# Design review: an antibody Fv against an Aspergillus inhibitor I9 domain

The binder covers a short helix, the loop and strand that follow it, and nearby parts of another helix and an N-terminal loop. This surface belongs to an inhibitor I9 domain-containing protein from Aspergillus.

Target sequence: MPAITLNSSATDEQIKQVKDSITSSGGSIKSDFELVKGFTAEVPEGMVGVLSNHDFIENVEEDANVSTQR

Starting design: VH: QVQLVQSGAEVKKPGSSVKVSCKASGGSFRKSRIHWVRQAPGQGLEWMGIILPRSGLTYYNQRFKGRVTITADESTSTAYMELSSLRSEDTAVYYCARSLRDFVTNELHVVWGQGTLVTVSS VL: DIVMTQTPLSLSVTPGQPASISCRSSQSLESLLSPNALHWYLQKPGQSPQLLIYEVSNRASGVPDRFSGSGSGTDFTLKISRVEAEDVGVYYCMQSVGATNTFGQGTKLEIK

Predicted structure:
Amino acid sequence: MPAITLNSSATDEQIKQVKDSITSSGGSIKSDFELVKGFTAEVPEGMVGVLSNHDFIENVEEDANVSTQR
Amino acid sequence: QVQLVQSGAEVKKPGSSVKVSCKASGGSFRKSRIHWVRQAPGQGLEWMGIILPRSGLTYYNQRFKGRVTITADESTSTAYMELSSLRSEDTAVYYCARSLRDFVTNELHVVWGQGTLVTVSS
Amino acid sequence: DIVMTQTPLSLSVTPGQPASISCRSSQSLESLLSPNALHWYLQKPGQSPQLLIYEVSNRASGVPDRFSGSGSGTDFTLKISRVEAEDVGVYYCMQSVGATNTFGQGTKLEIK
Repeated sequence: MPAITLNSSATDEQIKQVKDSITSSGGSIKSDFELVKGFTAEVPEGMVGVLSNHDFIENVEEDANVSTQR
Repeated sequence: QVQLVQSGAEVKKPGSSVKVSCKASGGSFRKSRIHWVRQAPGQGLEWMGIILPRSGLTYYNQRFKGRVTITADESTSTAYMELSSLRSEDTAVYYCARSLRDFVTNELHVVWGQGTLVTVSS
Repeated sequence: DIVMTQTPLSLSVTPGQPASISCRSSQSLESLLSPNALHWYLQKPGQSPQLLIYEVSNRASGVPDRFSGSGSGTDFTLKISRVEAEDVGVYYCMQSVGATNTFGQGTKLEIK
């Protein structure tokens, strides 16, 4: 399950925009991280490319384990 | 002051592979995005893929997905693009480009390498 | 893939006169995540491409104010208010809304 990490400069609004883009494309948000800006999500196929182009996205870890997100 | 310097021109036979390097200096390699773009003689620009050096995240143009591998080495600030199973149609200039968002000014900065000619011929 | 179509493909301009280049996308570039992700590059003869305009209308650092961009949805325009000799080259629009970035086919600008 992909883990998505955003730049520390991202605002709550920008984080919401990323989440909304995922859900409007058929994905789902699972859990938020506590210590860094990010969350886990089920991401539709092909959307990793869209995310990788977005300046606020710092990492998309496919097959991420839950232990790295806390 | 940011520069991307690519490896030199190569002549390759069909069926072989080529690996082009792209060394960045004078900038934040880790936080940037490195794109690879090619240009066949007399043709336009074609995007091949992207790497985020910090995470190693890659995404490829699907028309190249089976043949392109993009990697990065943070310790040398160098990105690489490898194209396998070369055909004559792969003859092109291969460019790397670094994009970086300045989050204070919101400016986008893009710098291109000088290009690497790869010629594929019998 | 989003197809980007430029018109004209070639343009010959008297120095000092304006020039206009159109870029049309096969689908809307309005996006929640990447709004206005339409960019313009110039490739001068014998050189690598360079960024001119990012996100429709923002001039890149060092780009003269005679260059401007506009548009929305599927229709975008690059304008040069007064063409100078240094402006010769091939102009490309590029979208970064979709998973695969795509360029227009290019517009060659020449001085007559």

All structures and changes in binding described here are computed, not measured. Binder residues carry HC (heavy chain) or LC (light chain), and residues without a prefix are the target's. Numbering is sequential along each chain, following no antibody scheme. Each variant is compared with the reference, the best design so far, which is initially the starting design.

## 1. LC L to V at position 33

Replacing L with V at LC position 33 leaves the Fv a weaker predicted binder. In CDR-L1, LC L33 rests against target V18, V50, L51 and H54, and its backbone hydrogen-bonds to H54. The variant has no reliable pose, but valine may be too short to reach this largely hydrophobic patch.

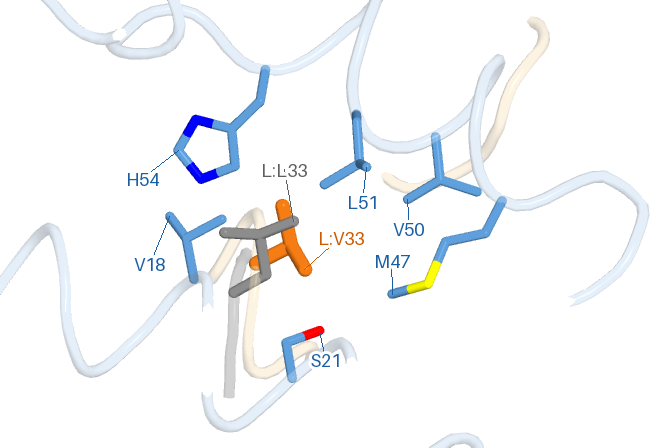
LC L to V at position 33, with the old side chain gray, the new one orange, and target residues including V18, V50, L51 and H54 blue. Throughout, dashed lines are the polar contacts of just the one model drawn; the description keeps to bonds found in a majority of the models.

## 2. LC N to V at position 101

The variant with N to V at LC position 101 is expected to bind less tightly than the reference. LC N101, in CDR-L3, hydrogen-bonds to target N53. A valine side chain cannot make that bond, a plausible cause, although the variant's placement is too uncertain to show it.

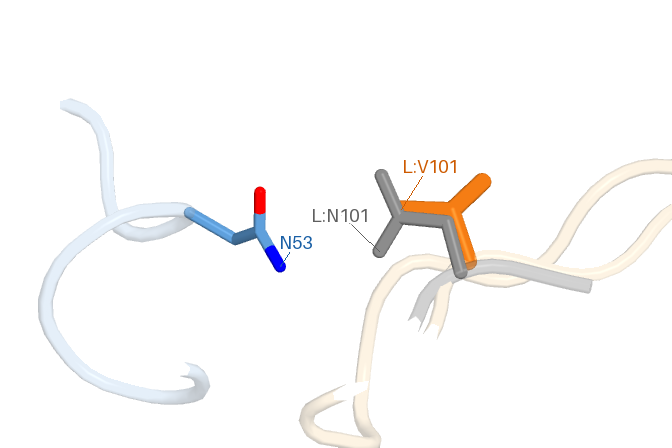
LC N to V at position 101, beside target N53.

## 3. HC S to R at position 99

After S to R at HC position 99, predicted affinity is higher. The CDR-H3 serine has no lasting contact, whereas arginine reaches the backbone of target N53 and forms a salt bridge with D55. Its length and charge appear to suit this acidic loop. Elsewhere, HC Y59 gains contacts with G49 and S52, and the LC L33 backbone bonds to Q17. This variant becomes the reference.

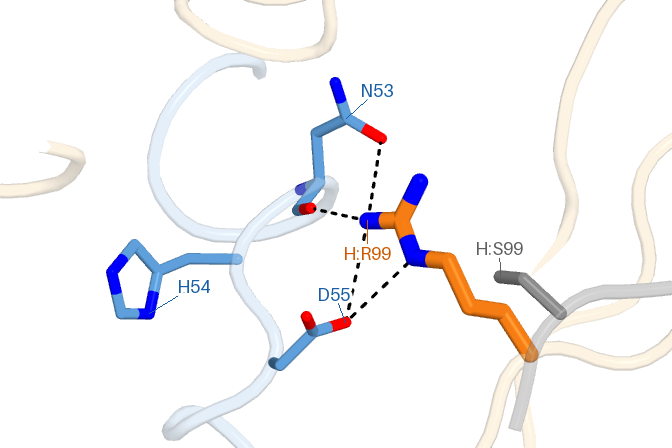
HC S to R at position 99, with target N53, H54 and D55.

## 4. HC L to K at position 57 and LC P to S at position 35

The variant with L to K at HC position 57 and P to S at LC position 35 looks like a far worse binder in the prediction. In the reference, HC L57 in CDR-H2 lies against target V60 and E62, while LC P35 in CDR-L1 only grazes Q17. No dependable pose emerges for the variant. A charge beside V60 or a loosened CDR-L1 could be responsible, and the two cannot be separated.

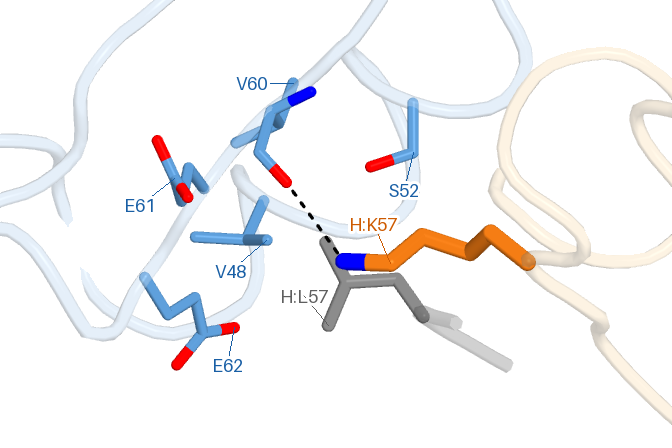
HC L to K at position 57, near target S52, V60 and E62.

## 5. HC K to R at position 31 and F to I at position 103

With K to R at HC position 31 and F to I at HC position 103, predicted binding gets worse. In CDR-H1, arginine leans on target E58 as lysine does. In CDR-H3, HC F103 covers N7, S9 and F56, but isoleucine keeps only N7. Contacts also shift elsewhere, and HC S55 loses its bond to N59. The missing ring is a possible cause, though neither replacement is isolated.

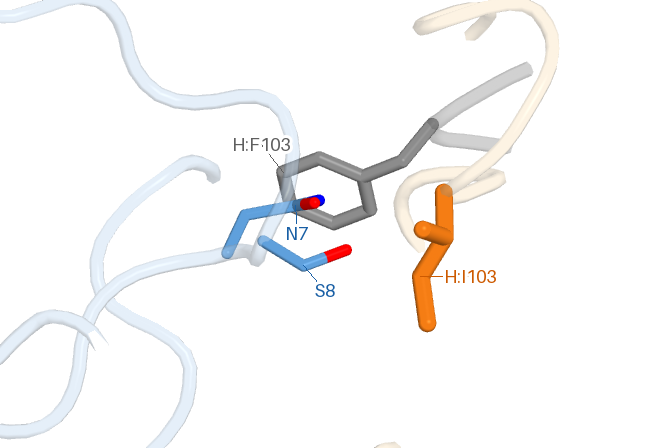
HC F to I at position 103, near target N7 and S8, with the old binder laid onto the new pose.

## 6. LC L to N at position 32

Replacing L with N at LC position 32 leaves the Fv about as good a binder, as modelled. The CDR-L1 leucine touches target D20 and S21 and bonds to Q17 through its backbone. Asparagine instead hydrogen-bonds to S24, and its backbone to S21. Polar contacts seem to compensate for the lost packing on this helix. The reference keeps leucine.

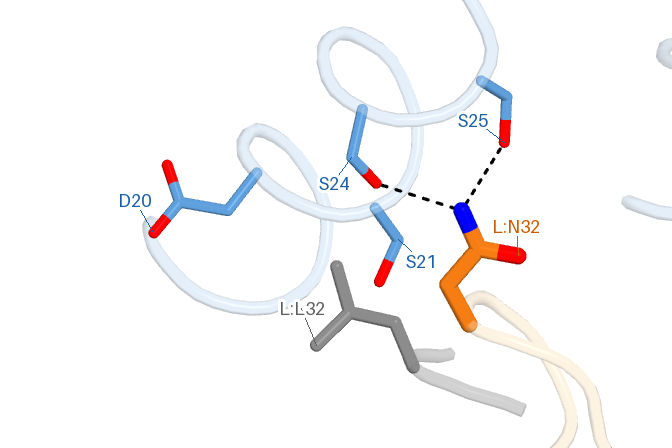
LC L to N at position 32, with target D20, S21, S24 and S25.

## 7. HC S to Q at position 55

The variant with S to Q at HC position 55 is expected to bind far less tightly than the reference. HC S55, in CDR-H2, hydrogen-bonds to target N59 and the backbone of V60. Glutamine merely brushes this strand, and HC L52 also loses contact with both residues. A small polar side chain probably allows a close approach that the longer one prevents.

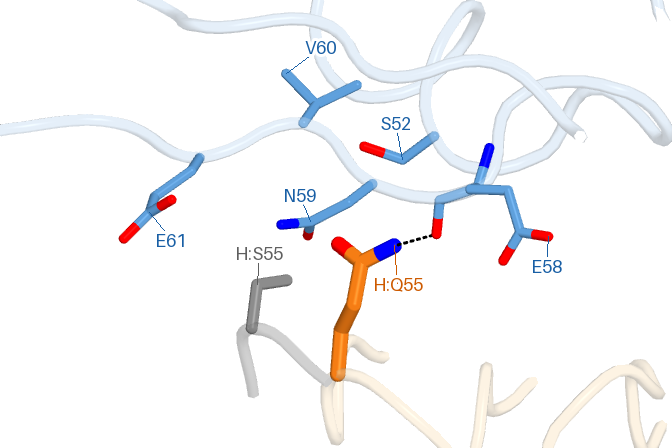
HC S to Q at position 55, beside target E58, N59, V60 and E61.

## 8. LC V to A at position 97

After V to A at LC position 97, computed affinity is higher. Both residues make only marginal contact with target V50, so direct contacts do not explain the gain. The smaller side chain in CDR-L3 may let neighbouring loops settle differently: LC L33 gains packing against V50 and L51, and HC L108 against D55. However, CDR-L1 loses its bonds to Q17, and HC R101 its salt bridge to D55. The replacement is carried forward.

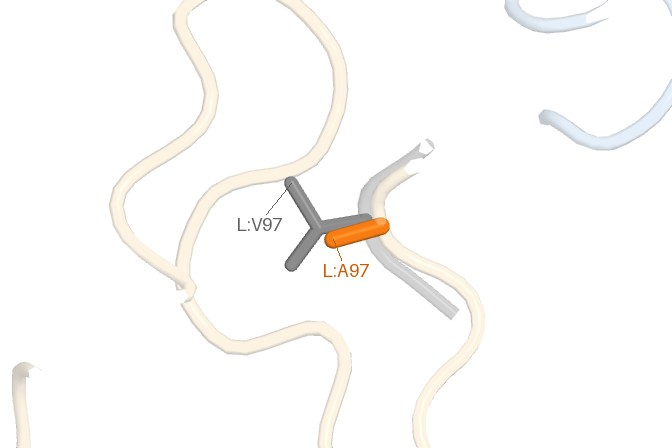
LC V to A at position 97, with no target residue close enough to be drawn.

## 9. HC I to R at position 50 and N to Y at position 106

The variant with I to R at HC position 50 and N to Y at HC position 106 looks like a better binder in the prediction. Both old residues scarcely reach the target. In CDR-H2, HC R50 now hydrogen-bonds to S52, N53 and the backbone of G49, while HC Y106 in CDR-H3 lies against F56. HC R101 regains its salt bridge to D55, and HC R99 gives up its bonds to N53. A long donor at the polar helix end and a ring beside F56 could each help. Both enter the reference.

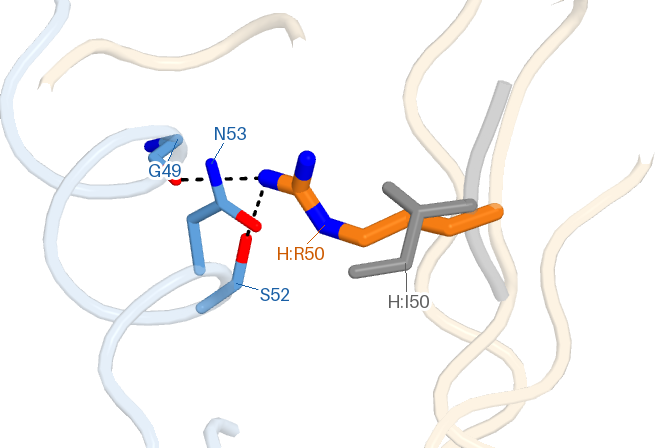
HC I to R at position 50, with target G49, S52 and N53.

## 10. HC K to I at position 31

When it comes to K to I at HC position 31, predicted binding stays about where it is. Either side chain rests against target E58, suggesting that the lysine's charge adds little despite its acidic neighbour. The reference keeps lysine.

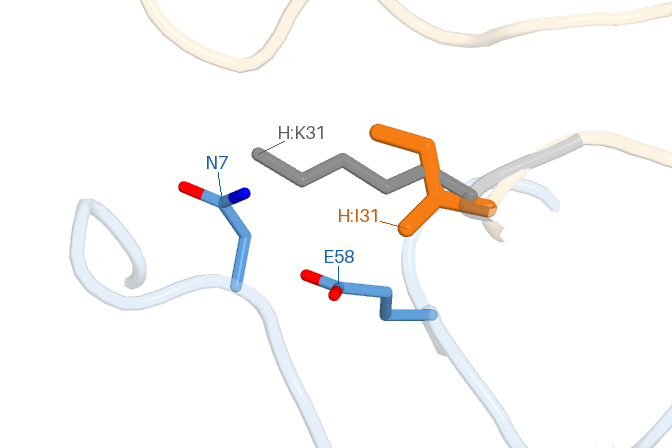
HC K to I at position 31, with target N7 and E58.

## 11. HC R to I at position 50 and F to Y at position 103

Combining R to I at HC position 50 with F to Y at HC position 103 leaves the Fv a weaker predicted binder. Isoleucine forfeits the hydrogen bonds to target G49, S52 and N53, and the salt bridge from HC R101 to D55 also disappears. Tyrosine preserves the contacts with N7 and F56, making the lost arginine the likelier cause.

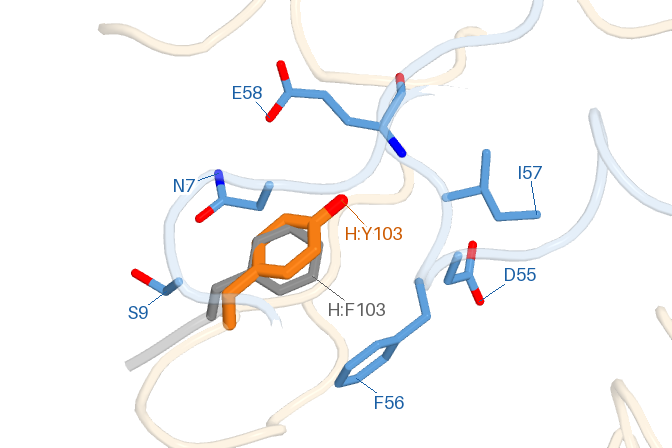
HC F to Y at position 103 in the paired variant, near target N7, S9, D55 and F56.

## 12. HC F to Y at position 103

The variant with only F to Y at HC position 103 is expected to bind about as well as the reference. Both rings sit against target N7 and F56, and the hydroxyl adds no contact. This points to HC position 50 as the source of the loss in variant 11. Phenylalanine stays.

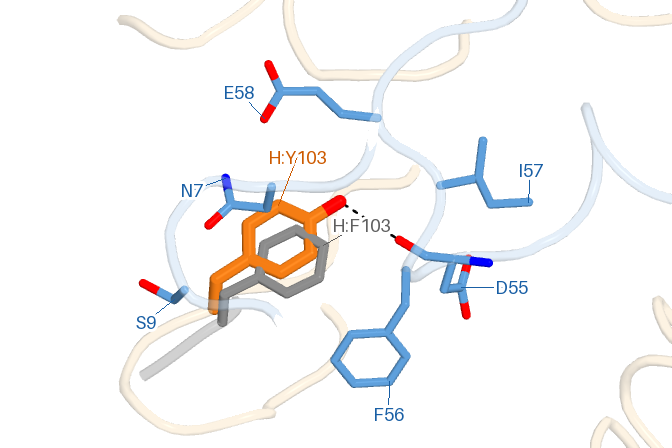
HC F to Y at position 103 alone, near target N7, S9, D55 and F56.

## 13. HC R to L at position 50

After R to L at HC position 50, predicted affinity is lower. Leucine still touches target N53 but offers no hydrogen bonds to it, G49 or S52. Bulk alone appears insufficient at this polar site.

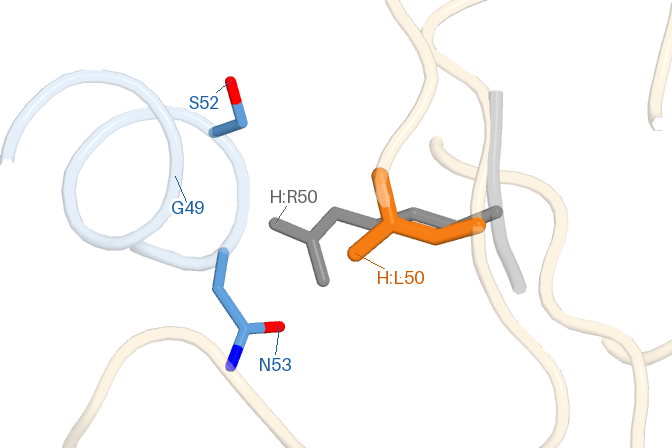
HC R to L at position 50, with target G49, S52 and N53.

## 14. HC R to D at position 50

The variant with R to D at HC position 50 looks, as modelled, like a far worse binder than the reference. Aspartate hardly reaches target N53, and HC R33 loses its bond to the I57 backbone. HC R99 resumes bonding to N53 without making up the loss. A negative charge near backbone carbonyls and the acidic loop may explain why aspartate fares worse than leucine or isoleucine.

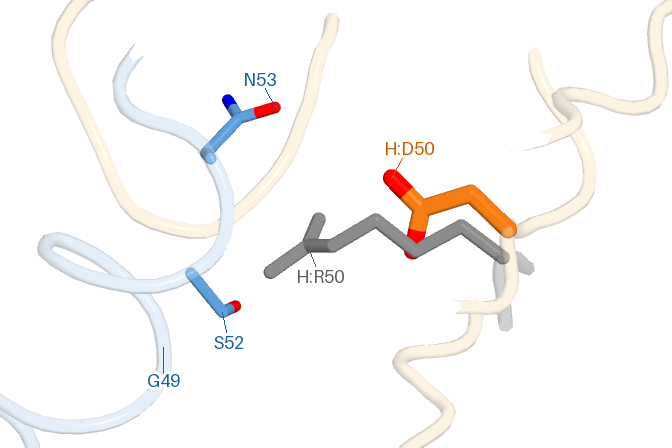
HC R to D at position 50, with target G49, S52 and N53.

## 15. HC L to N at position 52 and F to L at position 103

With L to N at HC position 52 and F to L at HC position 103, computed binding gets worse. HC L52 in CDR-H2 covers target S52, N59 and V60, whereas asparagine only skims E58. HC L103 keeps N7 but loses F56, and HC R33 loses its bonds to the S52 and H54 backbones. Both replacements remove packing, so either could be responsible.

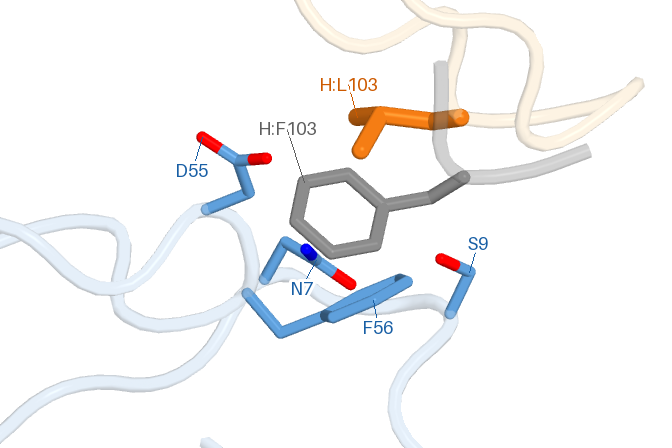
HC F to L at position 103, with target N7, S9, D55 and F56.

## 16. LC S to Y at position 96

Replacing S with Y at LC position 96 leaves the Fv a roughly equal predicted binder. This CDR-L3 residue bonds to target N53 through its backbone, which probably explains the tolerance. HC R99 gains a bond to the N53 backbone and HC Y106 a contact with Q14, without evident benefit. Serine stays.

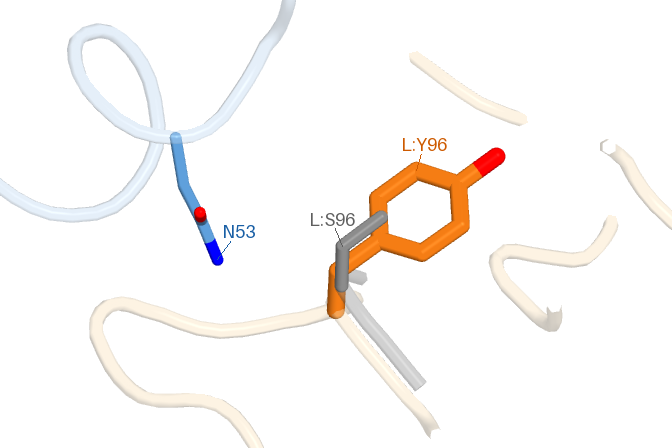
LC S to Y at position 96, beside target N53.

## The final design and what the target wants

Variant 9 is the best overall. It carries HC I to R at position 50, S to R at position 99 and N to Y at position 106, plus LC V to A at position 97. It is predicted to bind far better than the starting design, with moderate confidence in the modelled interface.

Final design: VH: QVQLVQSGAEVKKPGSSVKVSCKASGGSFRKSRIHWVRQAPGQGLEWMGRILPRSGLTYYNQRFKGRVTITADESTSTAYMELSSLRSEDTAVYYCARRLRDFVTYELHVVWGQGTLVTVSS VL: DIVMTQTPLSLSVTPGQPASISCRSSQSLESLLSPNALHWYLQKPGQSPQLLIYEVSNRASGVPDRFSGSGSGTDFTLKISRVEAEDVGVYYCMQSAGATNTFGQGTKLEIK

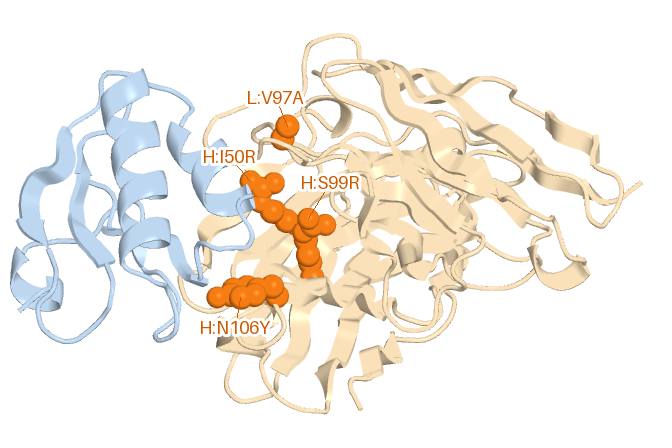
The final complex, with the target pale blue, the binder pale orange and side chains that differ from the start as orange spheres.

The predictions favor long, positively charged hydrogen-bond donors facing target G49 to D55: HC R50 at the helix end and HC R99 at D55. HC R33 bonds to the target backbone alongside them, and LC N101 supplies an amide for N53. Along the strand, they favor small, polar HC S55, and on the hydrophobic patch, the reach of LC L33. Alanine is preferred to valine at LC position 97, probably indirectly.

Paired replacements suggest, less firmly, keeping HC L52 and HC L57 against V60, and aromatic rings at HC positions 103 and 106 against F56. HC position 31 and LC positions 32 and 96 tolerate the replacements tried. The predictions argue most strongly against aspartate at HC position 50 and glutamine at HC position 55, and also against aliphatic residues at HC position 50 and valine at LC positions 33 and 101.